# Nanobody substitutions against a DUF4412 domain-containing protein

The target is a DUF4412 domain-containing protein from Armatimonadota.

Target sequence: MRHFGALVAVFAATVALAGQSTFKFERKYVEGEKEAFKLTLSMESNFGSIDILMNQNAVVKKVYENGDADLETIISGMKVAMNGQEMPTPAQDVTMITKVSKSGAILSAGGMSGGSGMGMNLGFMRFATAGMDKPLTVGQTYDIDYKDPANPKQSVKGTVKLESITEGKAKLLSKLALVTTEGQPPMDVNMTTFVEVSSSKLIKLEGTASNVPGMEQLGTSTVQFAMAAAKS

Starting nanobody, numbered sequentially rather than by an antibody scheme: EVQLVESGGGLVQPGRSLTLSCAASGFSISLDTMGWYRQAPGKQRELVAAIADEDTFYIDSVRGRFTISRDNAKNSIYLQMNSLRPEDTALYYCARIDPDPRGASVSMYWGQGTQVTVSS

This is the structural model for those sequences.
């Protein structure tokens, strides 16, 4: 009895200490909550290197009974450097409004649609942590097969692996193929994402994208990107 | 549709001046970065000068000799080129440099270019 009870207690404590083997993404949004991020992109072009820096500041505008939320994101402070020299850029903020689920799924607006012109849509970054309504197990790879109901010609296919949980941070490896424009080859994304296990908040992500729509006019084959939480 | 039409190029002697003009249509230049690029034979296209709001940029080889300006009412930009040198010989392009924060990208639109030849 005492030895069996002690073994059960030791096993429970050992399981608790090693209990960082699973992670369920669940954001608990609070009205007025703010998150700030710094985003960087780097690419080589026919005109030299291009580096882009911007800030994203999100505010939770509304939380619904089911835990879904409306987010207002302001993109600001955009800086562009060419060949290491900062260019003048207009001081113009962009406001995006999205509805998100507590599991991180994008429910409306600001989704996978590409920007006009020769741009890369950053909405794919949300597939690193979003849309999985179940616990993930360390070492396991999960399929992503998403078609946008509002835009059925747009889809995401690929995999996400929960690589590790270390010091309360979940490391996710994503390999995605995005179809954002009919008749174009998929945009290929490889991404590493770190999420705080306790809160499901994004810490940082980084990766590469290829076959980015419109980038052939710049002669760009691969875009490197990173996004990190910053103080608001 | 976005269009950029350059003019004012020509053949000039070293030490002379030219003014390049670029008329833009299909967008307002006041909201974008506008610039001048040049491409000499056998070389890559290079940025020469850029303007956004009241801020300007010049590469070192033209600083103090070239001046970029804009007239928002005419939706046009200009490049005043003084003290021209043979190495300034190039096809000069007007460019719209449109950062797209949603796409995390830079869209670039070009005119057809205007030739500047500096030769004795």
């Amino acid at each position: 009895m005492r030895h069996f009870g002690a073994l059960v207690a030791v096993f429970a404590a050992t399981v608790a200490l090693a209990g960082q083997s699973t992670f369920k993404f669940e954001r608990k949004y609070v009205e007025g909550e703010k998150e700030a991020f710094k985003l960087t992109l780097s690419m080589e072009s026919n005109f030299g290197s291009i580096d882009i820096l911007m800030n994203q500041n999100a505010v939770v505008k509304k939380v619904y009974e089911n835990g879904d939320a409306d987010l207002e994101t302001i993109i600001s402070g955009m800086k562009v450097a060419m060949n290491g020299q900062e260019m003048p850029t207009p001081a113009q903020d962009v406001t995006m409004i999205t509805k998100v689920s507590k599991s991180g799924a994008i429910l409306s607006a600001g989704g996978m649609s590409g920007g006009s012109g020769m741009g890369m849509n950053l909405g794919f970054m949300r597939f690193a942590t979003a849309g999985m309504d179940k616990p993930l197990t360390v070492g396991q790879t999960y399929d992503i097969d998403y078609k946008d109901p509002a835009n059925p010609k747009q889809s995401v296919k690929g995999t996400v692996k929960l690589e590790s949980i270390t010091e309360g941070k979940a490391k996710l490896l994503s390999k995605l193929a995005l179809v954002t424009t009919e008749g174009q080859p998929p945009m290929d994304v490889n991404m590493t994402t770190f999420v705080e296990v306790s809160s499901s908040k994004l810490i940082k992500l980084e990766g590469t994208a290829s076959n980015v729509p419109g980038m052939e006019q710049l002669g760009t084959s691969t875009v490197q990107f990173a996004m990190a939480a910053a103080k608001s | 549709e976005v269009q950029l039409v350059e003019s004012g190029g020509g053949l000039v002697q070293p030490g002379r001046s030219l003014t390049l003009s670029c008329a833009a249509s299909g967008f307002s230049i006041s909201l974008d970065t506008m610039g001048w690029y040049r491409q000499a034979p056998g070389k890559q296209r290079e940025l020469v000068a850029a303007i956004a709001d009241e801020d300007t940029f010049y590469i070192d080889s033209v600083r103090g000799r070239f001046t970029i300006s804009r007239d928002n009412a005419k939706n046009s930009i200009y490049l005043q080129m003084n003290s021209l040198r043979p190495e300034d010989t190039a096809l000069y392009y007007c460019a719209r440099i449109d950062p797209d924060p949603r796409g995390a990208s830079v869209s670039m639109y070009w005119g057809q270019g205007t030739q500047v030849t500096v030769s004795s």

All structures and effects described here are computed predictions, and real binding may differ.

## 1. V106G

The V106G mutant is predicted to bind more weakly than the template, meaning the best design so far, here the starting nanobody. In the binder's CDR3 loop, V106 rests against target I52 and V80. Glycine has no side chain to offer these hydrophobic residues, and the mutant cannot be placed reliably on the target. Lost packing and a more flexible loop are both plausible causes. V106 stays.

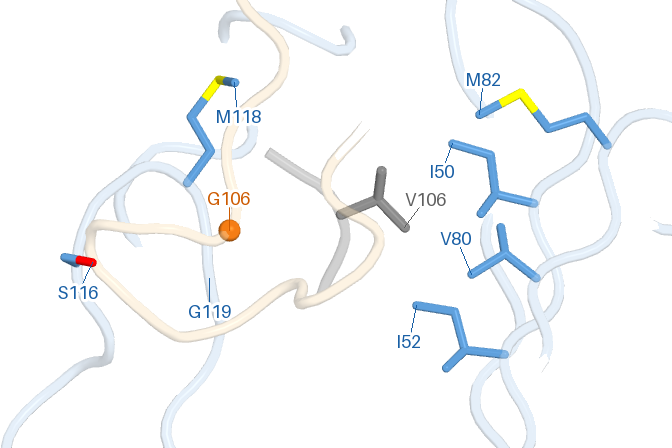
V106G laid onto the template's pose, with the old side chain in gray, the new residue in orange and target residues, including I52 and V80, in blue. Here and below, any dashes link polar atoms that lie close in one sampled model; only those that persist from model to model count as bonds in the text.

## 2. A52E

The A52E mutant is expected to bind the target less tightly than the template. A52, in the binder's CDR2, lies against target P88, T89 and P90, whereas the glutamate version has no dependable pose. This proline-rich stretch offers no positive charge to pair with a carboxylate, so drawing glutamate out of water probably costs more than it returns. The substitution is dropped.

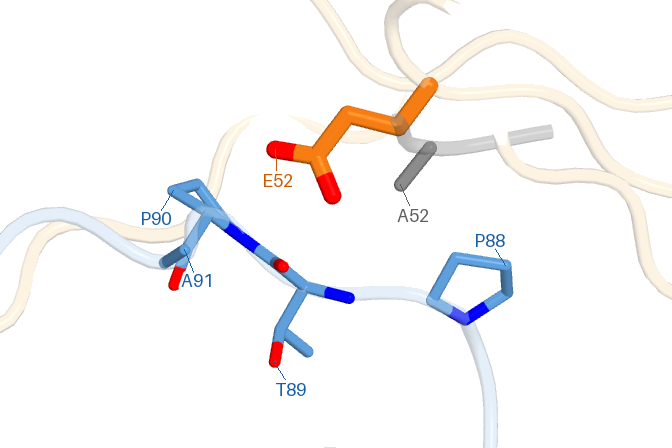
A52E beside target P88, T89, P90 and A91.

## 3. T33S

After T33S, the binder is predicted to hold the target about as tightly as the template does. In CDR1, T33 both packs against target P88 and hydrogen-bonds to its backbone. Serine, which retains the hydroxyl but lacks the methyl group, keeps the bond and loses the packing. This suggests that the methyl contributes little. The template keeps T33.

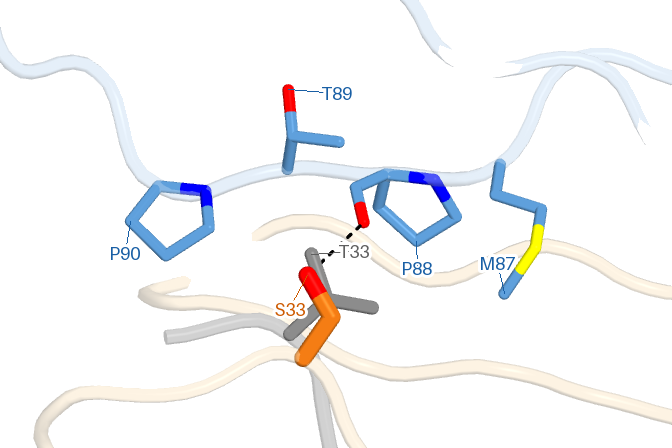
T33S with the target stretch from M87 to P90.

## 4. D32E+S105D

For predicted binding, D32E+S105D is detrimental. Both original residues make only glancing contacts: D32 in CDR1 with target P90, and S105 in CDR3 with target I52, M78, M118, G119 and M215. The mutant yields no trustworthy complex. A new negative charge in the largely nonpolar surroundings of position 105 may be the trouble, but its effect cannot be separated from that of the longer acid at 32. Neither is kept.

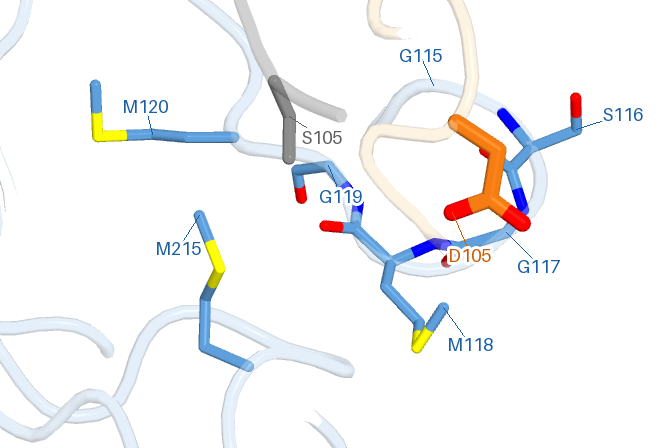
S105D laid onto the template's pose, near target M118, G119 and M215.

## 5. T33F+S107G

With T33F+S107G, modelled binding deteriorates relative to the template. Phenylalanine replaces the small hydroxyl-bearing residue that bonds to target P88 with a bulky ring. Glycine removes a CDR3 serine side chain that only brushes target S116 and G117. The resulting pose is uncertain, and crowding at 33, a lost hydrogen bond or a looser CDR3 could each contribute. The template is unchanged.

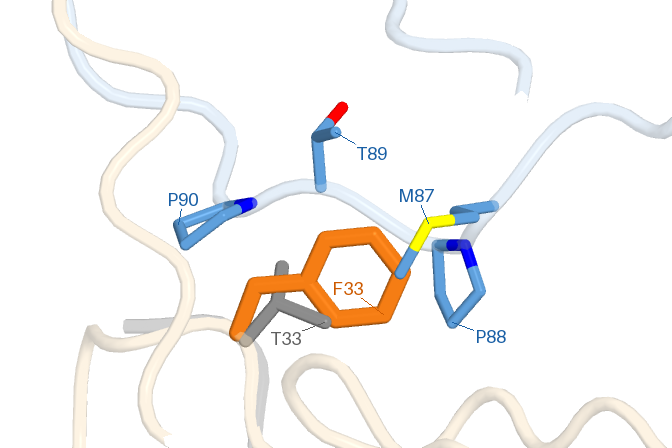
T33F laid onto the template's pose, beside target M87, P88, T89 and P90.

## 6. P101M

Set against the template, the P101M mutant is predicted to bind about the same. P101 in CDR3 sits against target I75, M78 and V94. The longer methionine keeps these neighbours and also reaches target S76 and Q92, while elsewhere binder M108 loses its contact with target F47. Either nonpolar side chain seems to suit this patch, and the added reach brings no net gain. P101 stays.

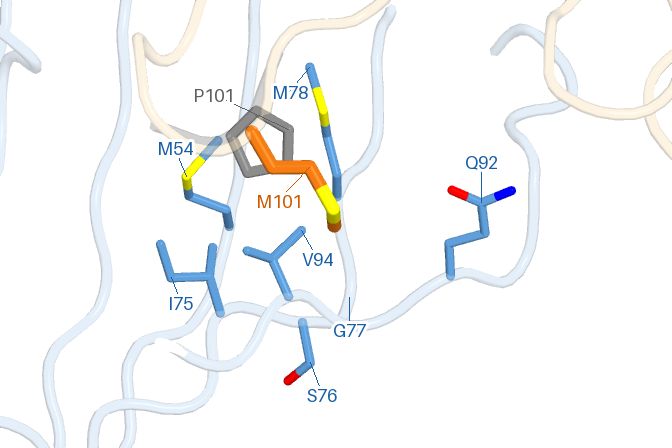
P101M among target I75, S76, M78, Q92 and V94.

## 7. L31H

The L31H mutant is expected to bind about as tightly as the template. L31 in CDR1 just grazes target P90 and Q92, and histidine retains only the light touch on P90. A residue so loosely engaged probably has little binding energy to lose when its chemistry changes. The template keeps leucine.

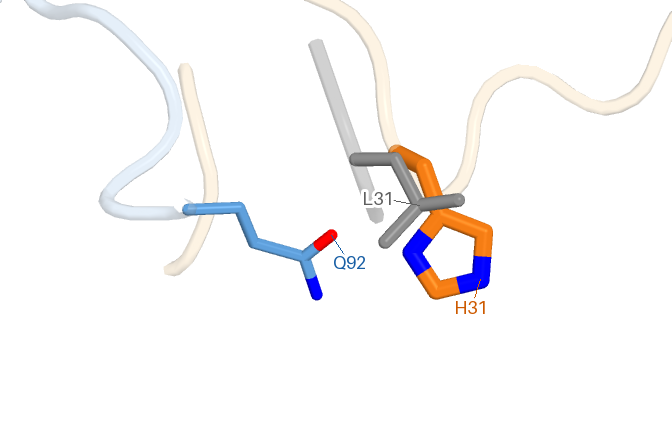
L31H near target Q92.

## 8. A52Y+S107T

After A52Y+S107T, the binder is predicted to hold the target more tightly than the template does. Where A52 meets target P88, T89 and P90, tyrosine lies against T89 and P90. At binder position 107, a faint contact moves from target S116 and G117 to Q217.

Other CDR3 contacts shift too. Binder P99 gains packing against target T89 and P90, and binder G103 gains a backbone hydrogen bond with target M118, although binder V106 loses target I52. Aromatic rings often pack well against proline, which could explain why tyrosine suits a site where glutamate does not. Neither substitution is tested alone, however, so the gain belongs to the pair. Both enter the template.

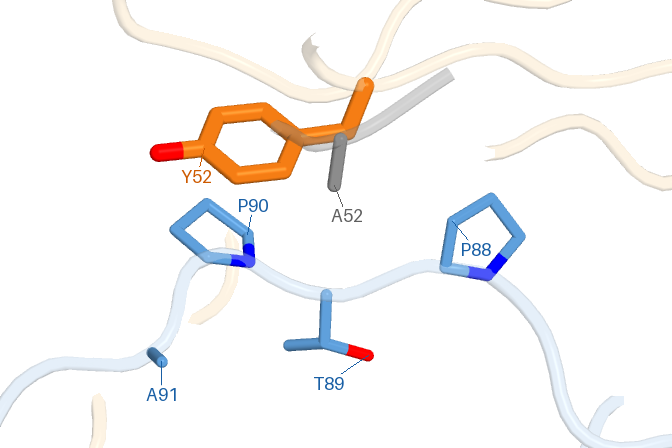
A52Y beside target P88, T89, P90 and A91.

## 9. D100S

For computed binding, D100S is detrimental compared with the new template. D100 in CDR3 only skims target M78 and S116, yet the serine mutant has no reliable pose. Such slight contacts do not explain the loss. Aspartate might help to shape the loop, though that is conjecture. D100 stays.

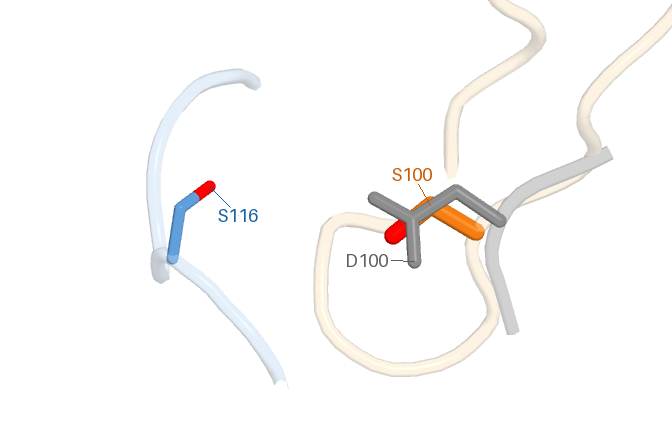
D100S near target S116.

## 10. T33I

With T33I, predicted binding deteriorates sharply relative to the template. Isoleucine is branched like threonine but carries an ethyl group in place of the hydroxyl, so its side chain cannot hydrogen-bond to the backbone of target P88. No convincing complex emerges. Since serine is tolerated here and the phenylalanine-containing mutant fares worse, the likely requirement is a small side chain with a hydroxyl. T33 is retained.

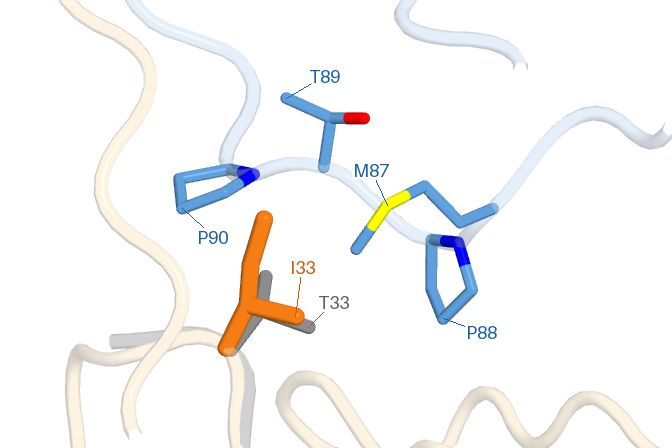
T33I laid onto the template's pose, with target M87, P88, T89 and P90.

## 11. G103S

Set against the template, the G103S mutant is predicted to bind tighter. G103 in CDR3 shares a backbone-to-backbone hydrogen bond with target M118, whereas serine in this model makes only light contact with target S116, M120 and N121. The contacts therefore do not account for the gain. One possibility is that serine, being less flexible than glycine, steadies the loop. G103S joins A52Y+S107T in the template.

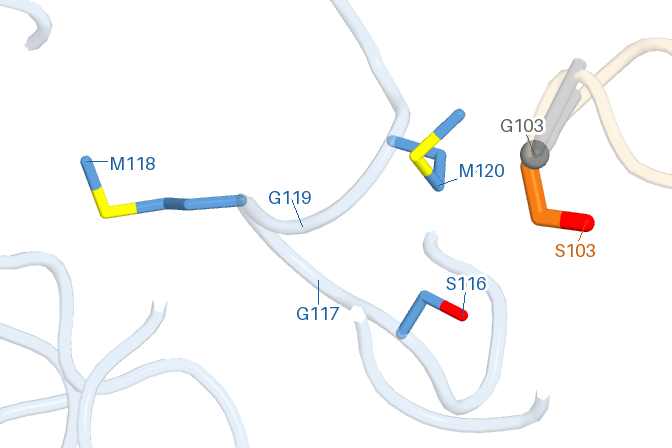
G103S alongside the target loop from S116 to M120.

## 12. F57L

The F57L mutant is expected to bind far more tightly than the template. F57 in CDR2 leans on target Q85 and P88, and leucine keeps both while adding target M87. Contacts also rearrange around target F47, which gains binder Q44 and M108 as partners and loses binder R45. Binder M108 also parts from target M82.

A smaller, branched side chain may fit this target loop more closely than a flat ring, letting the nanobody settle differently. F57L is carried into the template.

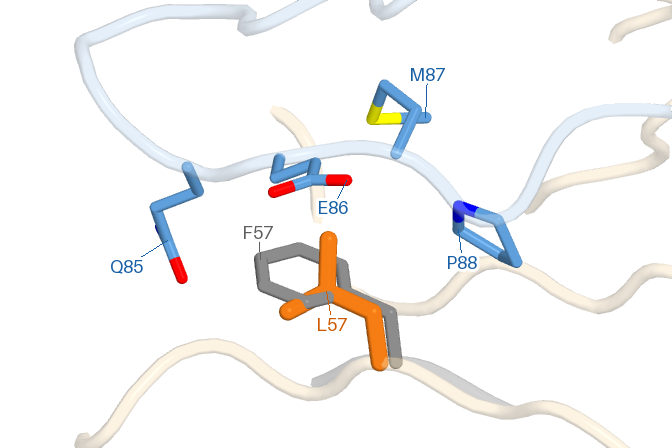
F57L against target Q85, E86, M87 and P88.

## 13. M108F

After M108F, the binder is predicted to hold on about as tightly as the template does. M108 in CDR3 contacts target F47, and its backbone hydrogen-bonds to target Q217. Phenylalanine preserves both interactions and adds target M82 and L218. Elsewhere, binder R45 regains target F47 and binder A50 meets target M87, but binder V106 loses its backbone bond to target Q217. These changes may offset one another, a reminder that more contacts need not mean a better design. M108 stays.

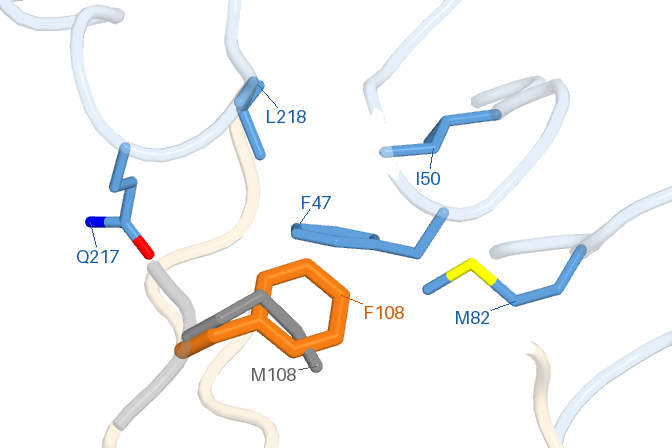
M108F among target F47, I50, M82, Q217 and L218.

## 14. D100S

For predicted binding, D100S is detrimental on the template that now includes G103S and F57L. Aspartate lightly touches target M78, and serine lightly touches target M78 and Q92. Farther away, target F47 gains binder R45 and loses binder M108. The local contacts again give no clear explanation, but a loss in two backgrounds supports an indirect role for aspartate, perhaps in CDR3 shape. The substitution is dropped.

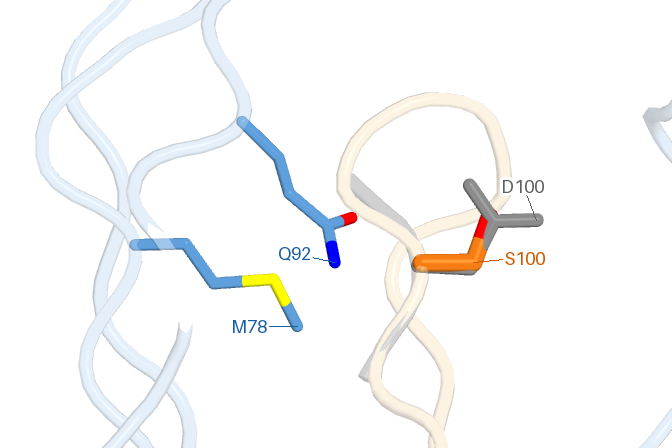
D100S near target M78 and Q92.

## The final design and what the target favors

The best design of the series carries A52Y+F57L+G103S+S107T. It is predicted to bind far more tightly than the starting nanobody, and its interface is modelled with confidence.

Final sequence: EVQLVESGGGLVQPGRSLTLSCAASGFSISLDTMGWYRQAPGKQRELVAAIYDEDTLYIDSVRGRFTISRDNAKNSIYLQMNSLRPEDTALYYCARIDPDPRSASVTMYWGQGTQVTVSS

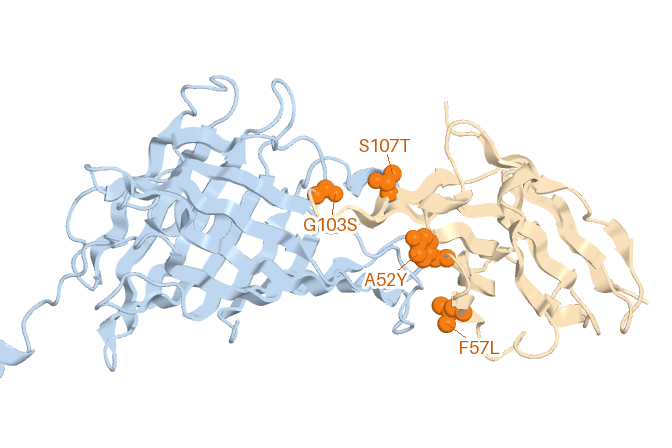
The whole final complex, with the target in pale blue, the binder in pale orange and the side chains that differ from the start as orange spheres.

The predictions favor a largely hydrophobic interface secured by hydrogen bonds, many involving backbone atoms. Along the target loop from Q85 to P90, they prefer a binder with leucine at 57, a small hydroxyl-bearing residue at 33 and tyrosine at 52, the last supported only together with T107.

In CDR3, they favor nonpolar side chains at binder positions 99, 101, 104 and 106, covering target residues that include L41, M78, V80 and V94. Position 101 accepts proline or methionine. Aspartate is preferred to serine at 100, and serine to glycine at 103, whose backbone bonds to target M118 in the final model. Target F47 is enclosed by binder framework residues Y37, Q44 and W110 and by position 108, where methionine and phenylalanine serve about equally well.

The predictions argue against a larger nonpolar residue at binder position 33, glutamate at 52 and glycine at 106. With less certainty, because it appears only in a pair, they also disfavor a negative charge at 105.